Side-chain replacements in a minibinder designed against FtsQ/DivIB

The starting design is a 71-residue minibinder that lays a strand along each side of an exposed strand of its target, the cell division protein FtsQ/DivIB from an unclassified Roseburia. All structures are computed, and each effect on binding is a judgment drawn from a predicted interface, with nothing measured.

Target sequence: MSVKSPHTLHVEVYEKGLLGYLYMDSLGQNVYFDKDGFVVEMSTDVIEGVPQITGLTCGEAVLYEKLDVSGKDTLKDLLAVTQTLKKYNLVPDTINYDDQGNVTLQYGTITVNLGQATSLTEKVVRMEKIMPNLEGLTGILHLEDWTEDTTDITFEKTA

Starting design: MIRRVEVDPELGIRLVYTDEENEDGDRVYHAYVDLRPGETAEEIAERLFRFLERRGFRRRRTYLKVVDVIQ

Computed backbone of the complex, before any changes:
Amino acid sequence: MSVKSPHTLHVEVYEKGLLGYLYMDSLGQNVYFDKDGFVVEMSTDVIEGVPQITGLTCGEAVLYEKLDVSGKDTLKDLLAVTQTLKKYNLVPDTINYDDQGNVTLQYGTITVNLGQATSLTEKVVRMEKIMPNLEGLTGILHLEDWTEDTTDITFEKTA
Amino acid sequence: MIRRVEVDPELGIRLVYTDEENEDGDRVYHAYVDLRPGETAEEIAERLFRFLERRGFRRRRTYLKVVDVIQ
């Protein structure tokens, strides 16, 4: 007796997108977070294409809970920076925060100083136009002083 | 765009890898799971996860959405 198996279930299989990670010494692990700031993986793996966040203080990481990033609105700012960079296809190797909240990005041999996370879209749009011209160079792109009134952008060669 | 297809005839599963992403940035793939008499939804999901885990998927980062039944 042939019983045809006439039915196939079509299932969409989703893998959570990873927006960034922090290395946590207390865990000896990388803590990966999603677009909403929730921890989605903790492991020793280094996943290609996911930027490392450095310079922030974070409380205990708990899988599937929101990152406990120290500082009012610091997590919100981090998510805005990482999402905006991803939107413009400018995902860096690292995103560093200093103790004053100034943001520095690393793209191979190119460092970008964003300064404070203000005028973020304007700065990133300008990065998008400039970065192709920096290919093969070593240096610092200065955007930290960019404002509506002082639109100077400088690239400082360091090698 | 279809990047790769993997098949496990014993599990009755075919997985189509694509470049698709949803609005949240989650990667979307398409599984076609042969239905078996008497299987519950949980048993089907477990069979699919067995297939997926062998291929490097992590349950922690994977979620499923049923689309439809195909004849």
């Amino acid at each position: 007796m042939s019983v045809k198996s006439p039915h196939t279930l079509h299932v969409e299989v989703y893998e959570k997108g990873l927006l960034g990670y922090l290395y946590m010494d207390s865990l000896g692990q990388n803590v990966y977070f999603d677009k909403d700031g929730f921890v989605v993986e903790m492991s020793t793996d280094v996943i290609e294409g996911v930027p490392q966040i450095t310079g922030l203080t974070c409380g205990e990481a708990v899988l599937y809970e929101k990152l406990d990033v120290s500082g009012k609105d610091t997590l919100k700012d981090l998510l805005a920076v990482t999402q905006t960079l991803k939107k413009y296809n400018l995902v860096p190797d690292t995103i560093n925060y200093d103790d004053q909240g100034n943001v520095t990005l690393q793209y191979g041999t190119i460092t970008v100083n964003l300064g404070q996370a203000t005028s973020l879209t304007e700065k990133v749009v300008r990065m998008e136009k400039i970065m192709p011209n920096l290919e093969g160079l070593t240096g610092i792109l200065h955007l930290e002083d960019w404002t509506e009134d002082t639109t100077d952008i400088t690239f400082e060669k360091t090698a | 765009m279809i990047r790769r297809v993997e098949v496990d005839p014993e599990l009755g599963i075919r997985l189509v890898y694509t470049d698709e992403e949803n609005e949240d940035g989650d990667r979307v793939y398409h599984a076609y799971v042969d239905l078996r008499p008497g299987e519950t939804a949980e048993e089907i999901a477990e069979r699919l996860f067995r297939f997926l885990e062998r291929r490097g998927f992590r349950r922690r980062r994977t979620y499923l959405k049923v689309v439809d039944v195909i004849q």

The binder's third strand and adjoining loop make backbone hydrogen bonds with target H7, L9, V11, V13 and E15, while its fourth strand pairs with target T8, H10, E12 and Y14. Binder L48 and L52 reach from a helix to target V11 and V13, and loops extend toward target K35, E41, D45, L63 and Y64. Each trial alters the incumbent, the best design so far. Replacement positions always refer to the binder.

Trial 1 combines V to L at position 28, in the third strand against target E12 and Y14, with R to S at position 60, in a loop against target L63 and Y64. The modelled interface improves, and this design becomes the incumbent. Both positions keep their partners, and the serine adds a hydrogen bond to the backbone of target V40. A small polar residue may fit this loop better than arginine, but neither replacement is isolated.

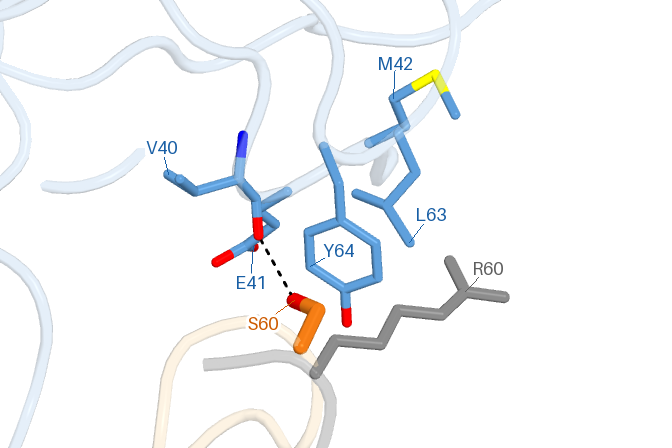
R to S at position 60 near target V40, E41, L63 and Y64, with the old side chain gray, the new one orange and target residues blue. Dashes in these pictures mark polar contacts in a single prediction; the text counts only contacts that most of the models share.

Trial 2 makes H to L at position 30, where histidine hydrogen-bonds to target H10, and L to V at position 35, which contacts target H7 and L9. The pair is predicted to be tolerated, and the incumbent stands. The leucine only grazes the target strand, while the valine preserves the old contacts, suggesting that the histidine's bond is dispensable.

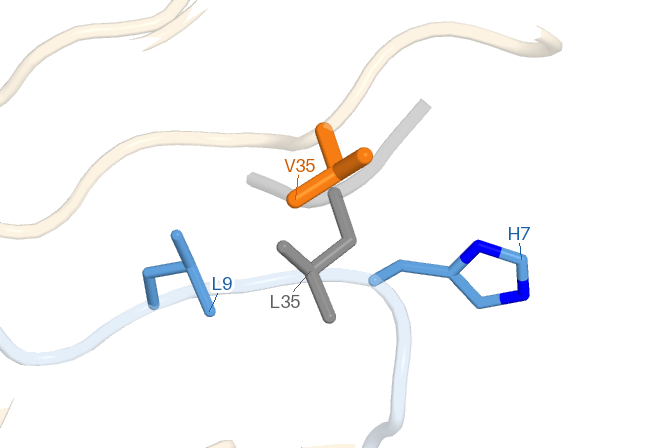
L to V at position 35 beside target H7 and L9.

Trial 3 introduces L to S at position 28, over target E12 and Y14, and R to Y at position 58, a loop residue salt-bridged to target E41 and D45. Together they are predicted to weaken binding and are dropped. The serine no longer reaches E12, and the tyrosine trades the salt bridges for a hydrogen bond to D45. Reduced nonpolar cover at position 28 is a plausible cause, although the tyrosine could also contribute.

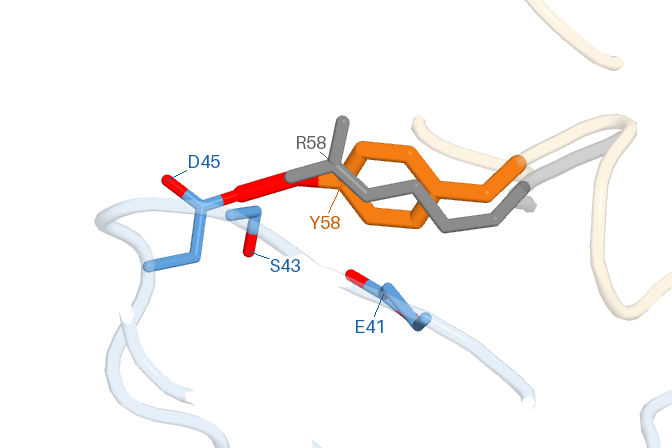
R to Y at position 58 near target E41, S43 and D45.

Trial 4 pairs L to M at position 28, facing target E12 and Y14, with L to I at position 64, in the fourth strand against target V11 and V13. Predicted binding is essentially unchanged, so neither is retained. Both new residues keep the same partners, as might be expected of hydrophobic side chains of similar size.

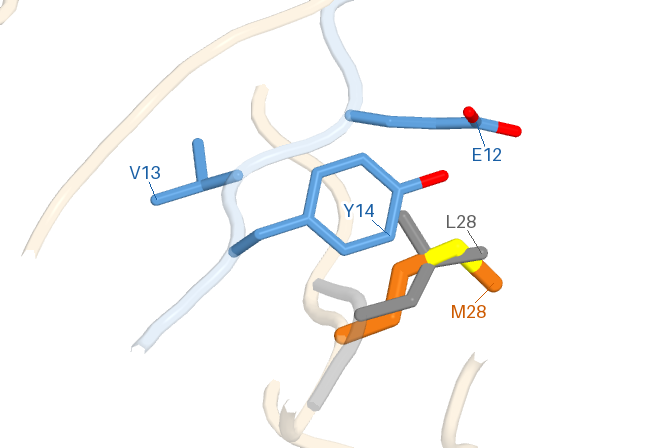
L to M at position 28 beside target E12, V13 and Y14.

In trial 5 the sole replacement is L to F at position 28, again over target E12 and Y14. The modelled interface holds steady, and leucine stays. The ring meets the same residues, so its extra bulk apparently offers nothing.

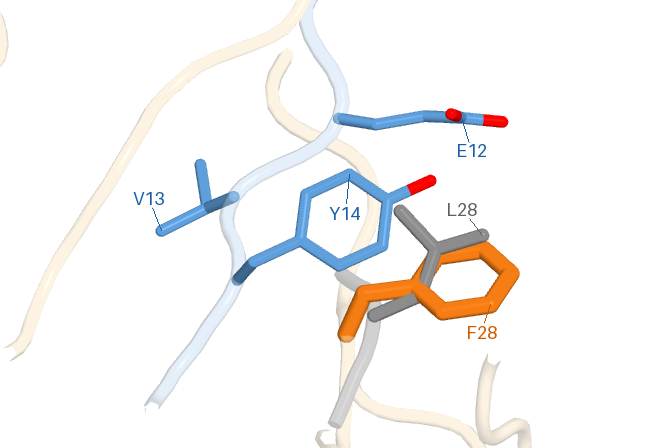
L to F at position 28 beside target E12, V13 and Y14.

Trial 6 makes L to V at position 28, beside target E12 and Y14, and S to E at position 60, where serine bonds to the target V40 backbone and touches target L63 and Y64. The combination is predicted to be tolerated but is not adopted. Valine keeps its partners, while glutamate exchanges the serine's contacts for a backbone hydrogen bond to Y64. The gain in trial 1 may therefore owe more to removing arginine than to adding serine or leucine.

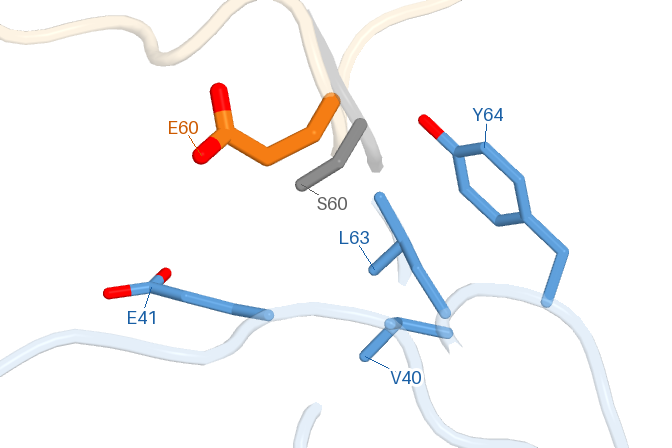
S to E at position 60 near target V40, E41, L63 and Y64.

Trial 7 tests I to K at position 44, a helix residue in faint contact with target L9. No real change in binding is predicted, and the incumbent remains. Lysine is equally peripheral, which probably explains why its charge matters little.

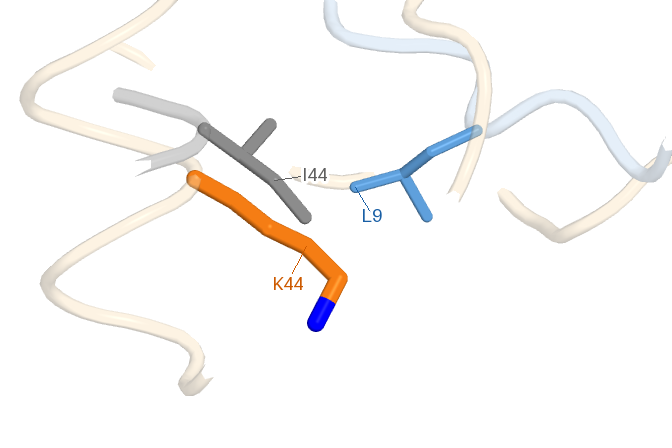
I to K at position 44 near target L9.

Trial 8 joins L to M at position 28, over target E12 and Y14, with Q to D at position 71, the terminal residue resting against target H7. The modelled interface neither improves nor deteriorates, and both are set aside. Methionine keeps the leucine's contacts and aspartate hydrogen-bonds to H7, a bond that may be worth little at a chain end.

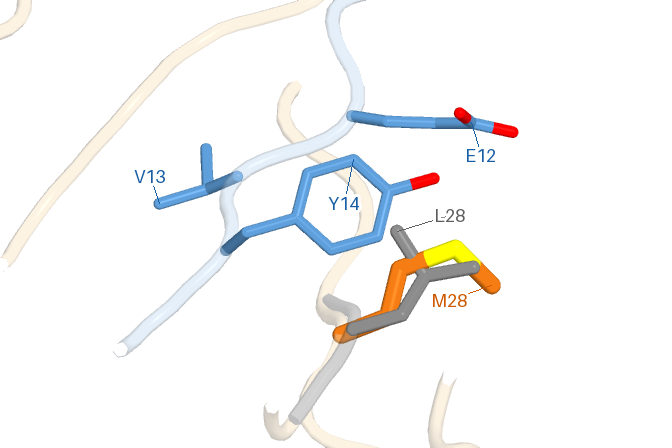
L to M at position 28 with target E12, V13 and Y14.

Trial 9 makes Y to E at position 29, whose side chain touches target V13 and hydrogen-bonds to target E15. This is predicted to be tolerated, without displacing the incumbent. Glutamate loses those contacts and brings a negative charge near E15, but the backbone bond to V13 survives and may be what counts here.

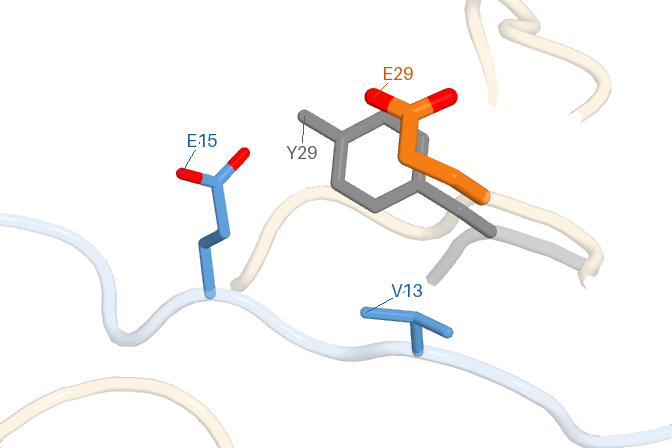
Y to E at position 29 beside target V13 and E15.

Trial 10 alters the fourth strand with Y to R at position 63, which lies against target Y14 and K16, and I to L at position 70, which touches target H10. The modelled interface deteriorates, and the pair is discarded. Leucine preserves the contacts at position 70, whereas arginine loses K16, and binder Y29 loses its bond to target E15. Exchanging a ring for a positive charge near a lysine is the likelier cause, though it is not tested alone.

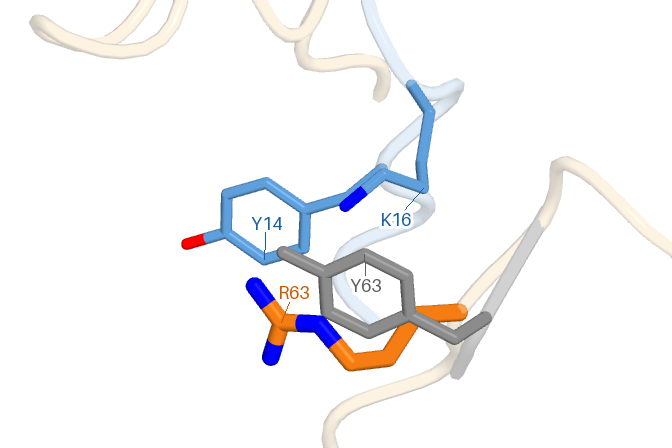
Y to R at position 63 beside target Y14 and K16.

Trial 11 makes T to I at position 62, a fourth-strand residue that only brushes target V13 and Y14. The replacement is predicted to strengthen binding and enters the incumbent. Isoleucine settles against V13 and target E15, while binder F57 gives up V13 and binder R61 gains a hydrogen bond to the target K16 backbone and contact with target E41. The larger, nonpolar side chain probably fills space that threonine leaves open, and may steady the neighboring loop.

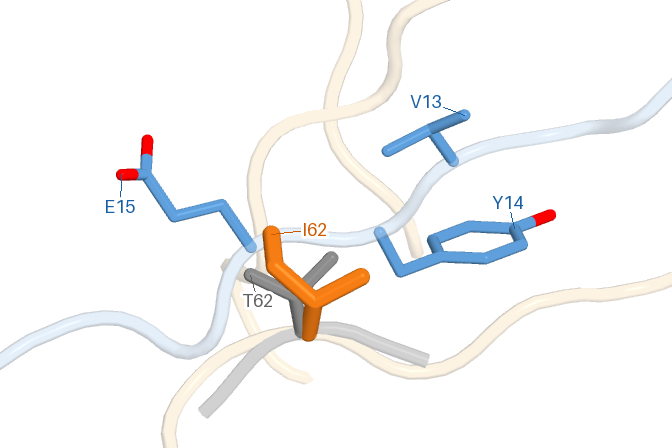
T to I at position 62 beside target V13, Y14 and E15.

Trial 12 combines Y to E at position 32, over target T8 and H10, with V to L at position 33, backbone-paired with target L9. Predicted binding stays level, and neither is carried forward. Glutamate loses H10 and binder D34 loses its bond to T8, while leucine reaches target V11, so losses and gains may offset each other.

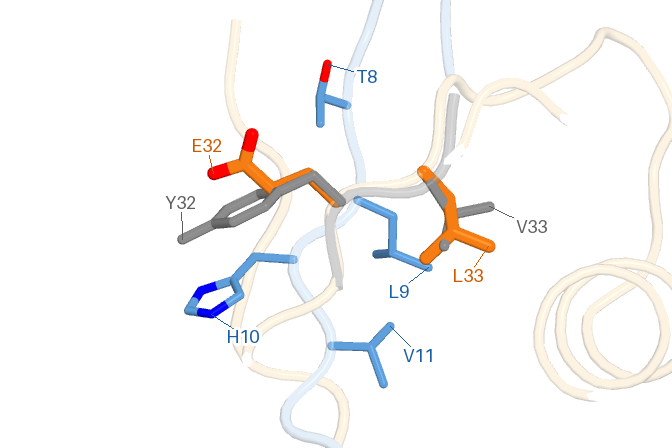
Y to E at position 32 and V to L at position 33 along target T8, L9, H10 and V11.

Trial 13 brings L to V at position 48, in the helix against target V11, and V to R at position 67, against target H10 and E12. These are predicted to be tolerated, leaving the incumbent in place. The shorter valine loses V11, and arginine adds a salt bridge to E12. The bridge may compensate for the lost packing, or both may be minor.

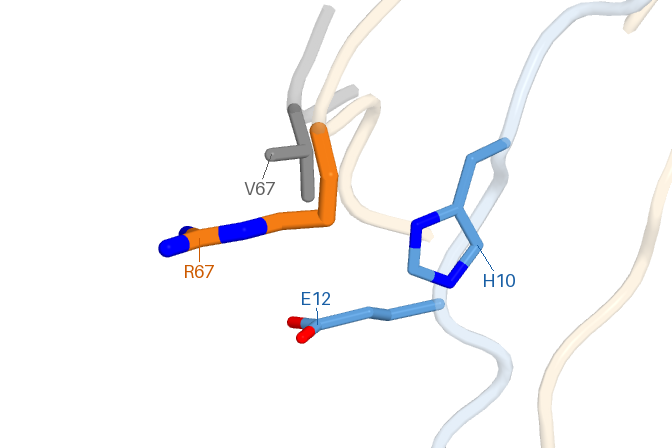
V to R at position 67 beside target H10 and E12.

Trial 14 makes D to P at position 24, a loop residue salt-bridged to target K35, and G to R at position 25, which grazes target G17. The pair is predicted to be damaging and is rejected. Proline makes no lasting contact with the target, and arginine gains none. The lost salt bridge may be responsible, as may strain from adding proline and removing glycine in one loop.

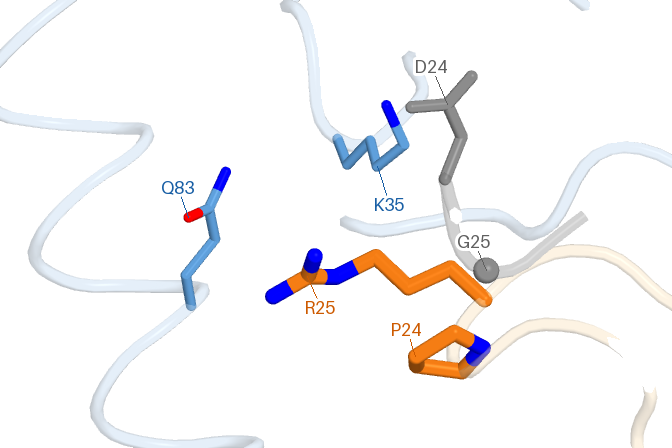
D to P at position 24 and G to R at position 25, with target K35 and Q83.

Trial 15 tests P to E at position 37, in a loop without persistent target contact. The modelled interface is about the same, and proline stays. Glutamate also remains clear of the target, which likely accounts for the result.

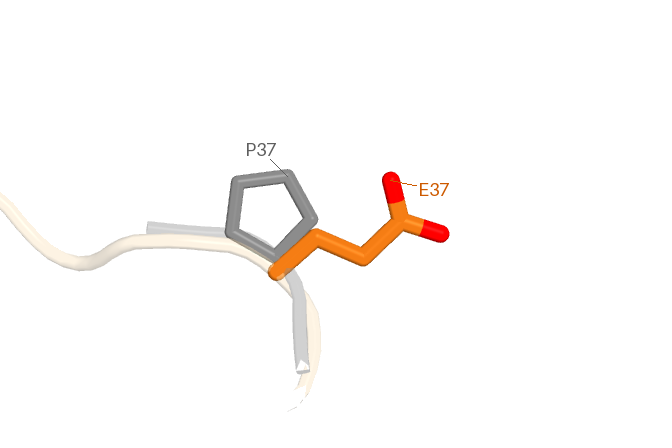
P to E at position 37, with no target residue close enough to be drawn.

Trial 16 repeats L to F at position 28, over target E12 and Y14, now with binder I62 present. It is predicted to impair binding, and leucine is kept. The ring retains both partners, but adjacent binder Y29 loses contact with target V13. The contacts do not clearly explain the difference from trial 5, though the effect of bulk may depend on the surrounding sequence.

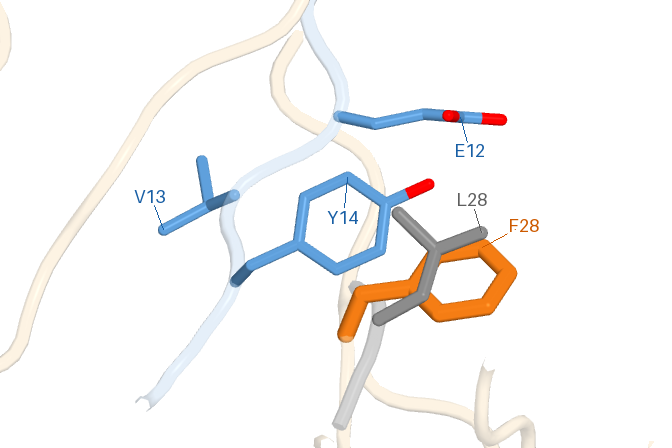
L to F at position 28 with target E12, V13 and Y14.

Trial 17 pairs R to S at position 27, backbone-bonded to target E15, with R to E at position 58, salt-bridged to target E41 and D45. The combination is predicted to be advantageous and becomes the incumbent. Serine keeps the backbone bond, while glutamate forfeits the salt bridges and sits near the similarly charged E41. Binder S60 swaps packing against target Y64 for a backbone hydrogen bond to it. These contacts do not account for the gain, and neither replacement can be credited separately.

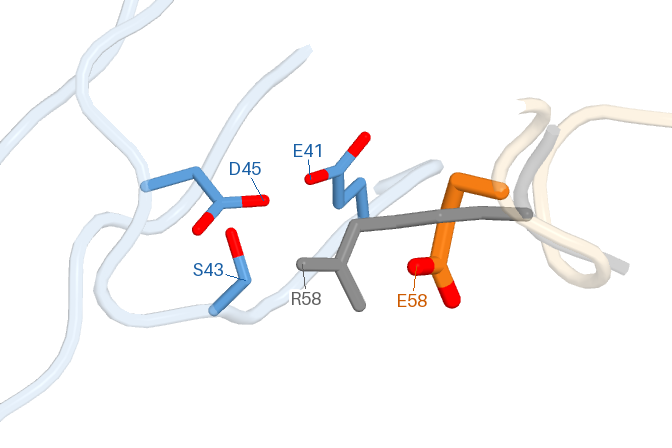
R to E at position 58 near target E41, S43 and D45.

Trial 18 makes K to D at position 65, backbone-paired with target E12, and V to L at position 69, against target H7. Predicted binding changes little, and the incumbent is retained. Aspartate keeps the pairing despite placing negative charge near E12, and leucine shifts to target L9. The preserved strand pairing probably outweighs these side-chain differences.

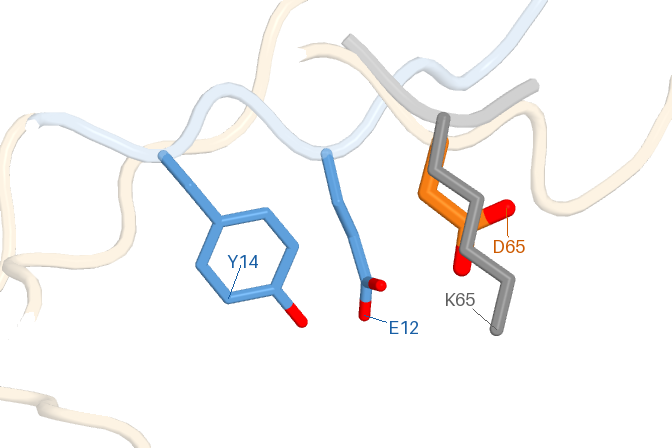
K to D at position 65 beside target E12 and Y14.

The best design overall comes from trial 17 and carries S27, L28, E58, S60 and I62. Its interface is modelled with confidence and is predicted to be far better than that of the starting design.

Final design: MIRRVEVDPELGIRLVYTDEENEDGDSLYHAYVDLRPGETAEEIAERLFRFLERRGFERSRIYLKVVDVIQ

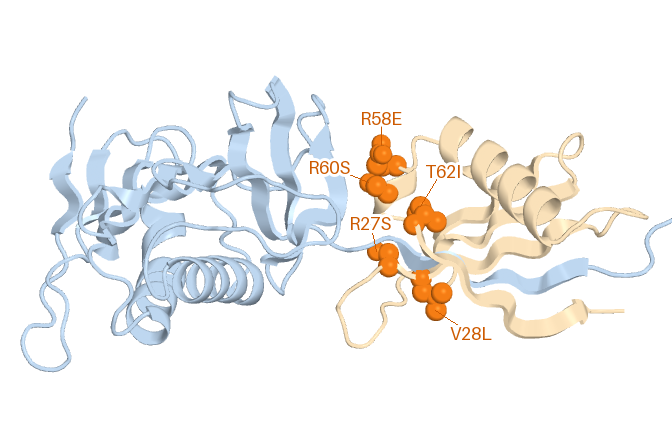
The final complex, with the target pale blue, the binder pale orange and side chains that differ from the start as orange spheres.

The predictions favor a binder that pairs with both sides of the target strand from H7 to E15 and covers target L9, V11 and V13 with hydrophobic residues, including binder L35, L52, L64 and V66. The clearest single gain is isoleucine at position 62, against target V13 and E15. Position 28 suits a medium-sized nonpolar side chain over target E12 and Y14. On evidence from paired replacements, the predictions also favor tyrosine at position 63, the D24 and G25 loop beside target K35, and serine at positions 27 and 60 with glutamate at 58. Binder R61, never replaced, ends with salt bridges to target E15 and E41.

The replacements to avoid are phenylalanine at position 28 once I62 is present, and the pairs S28 with Y58, R63 with L70, and P24 with R25. Charge matching alone is a poor guide here, since the predictions tolerate acidic residues near target E12, E15 and E41.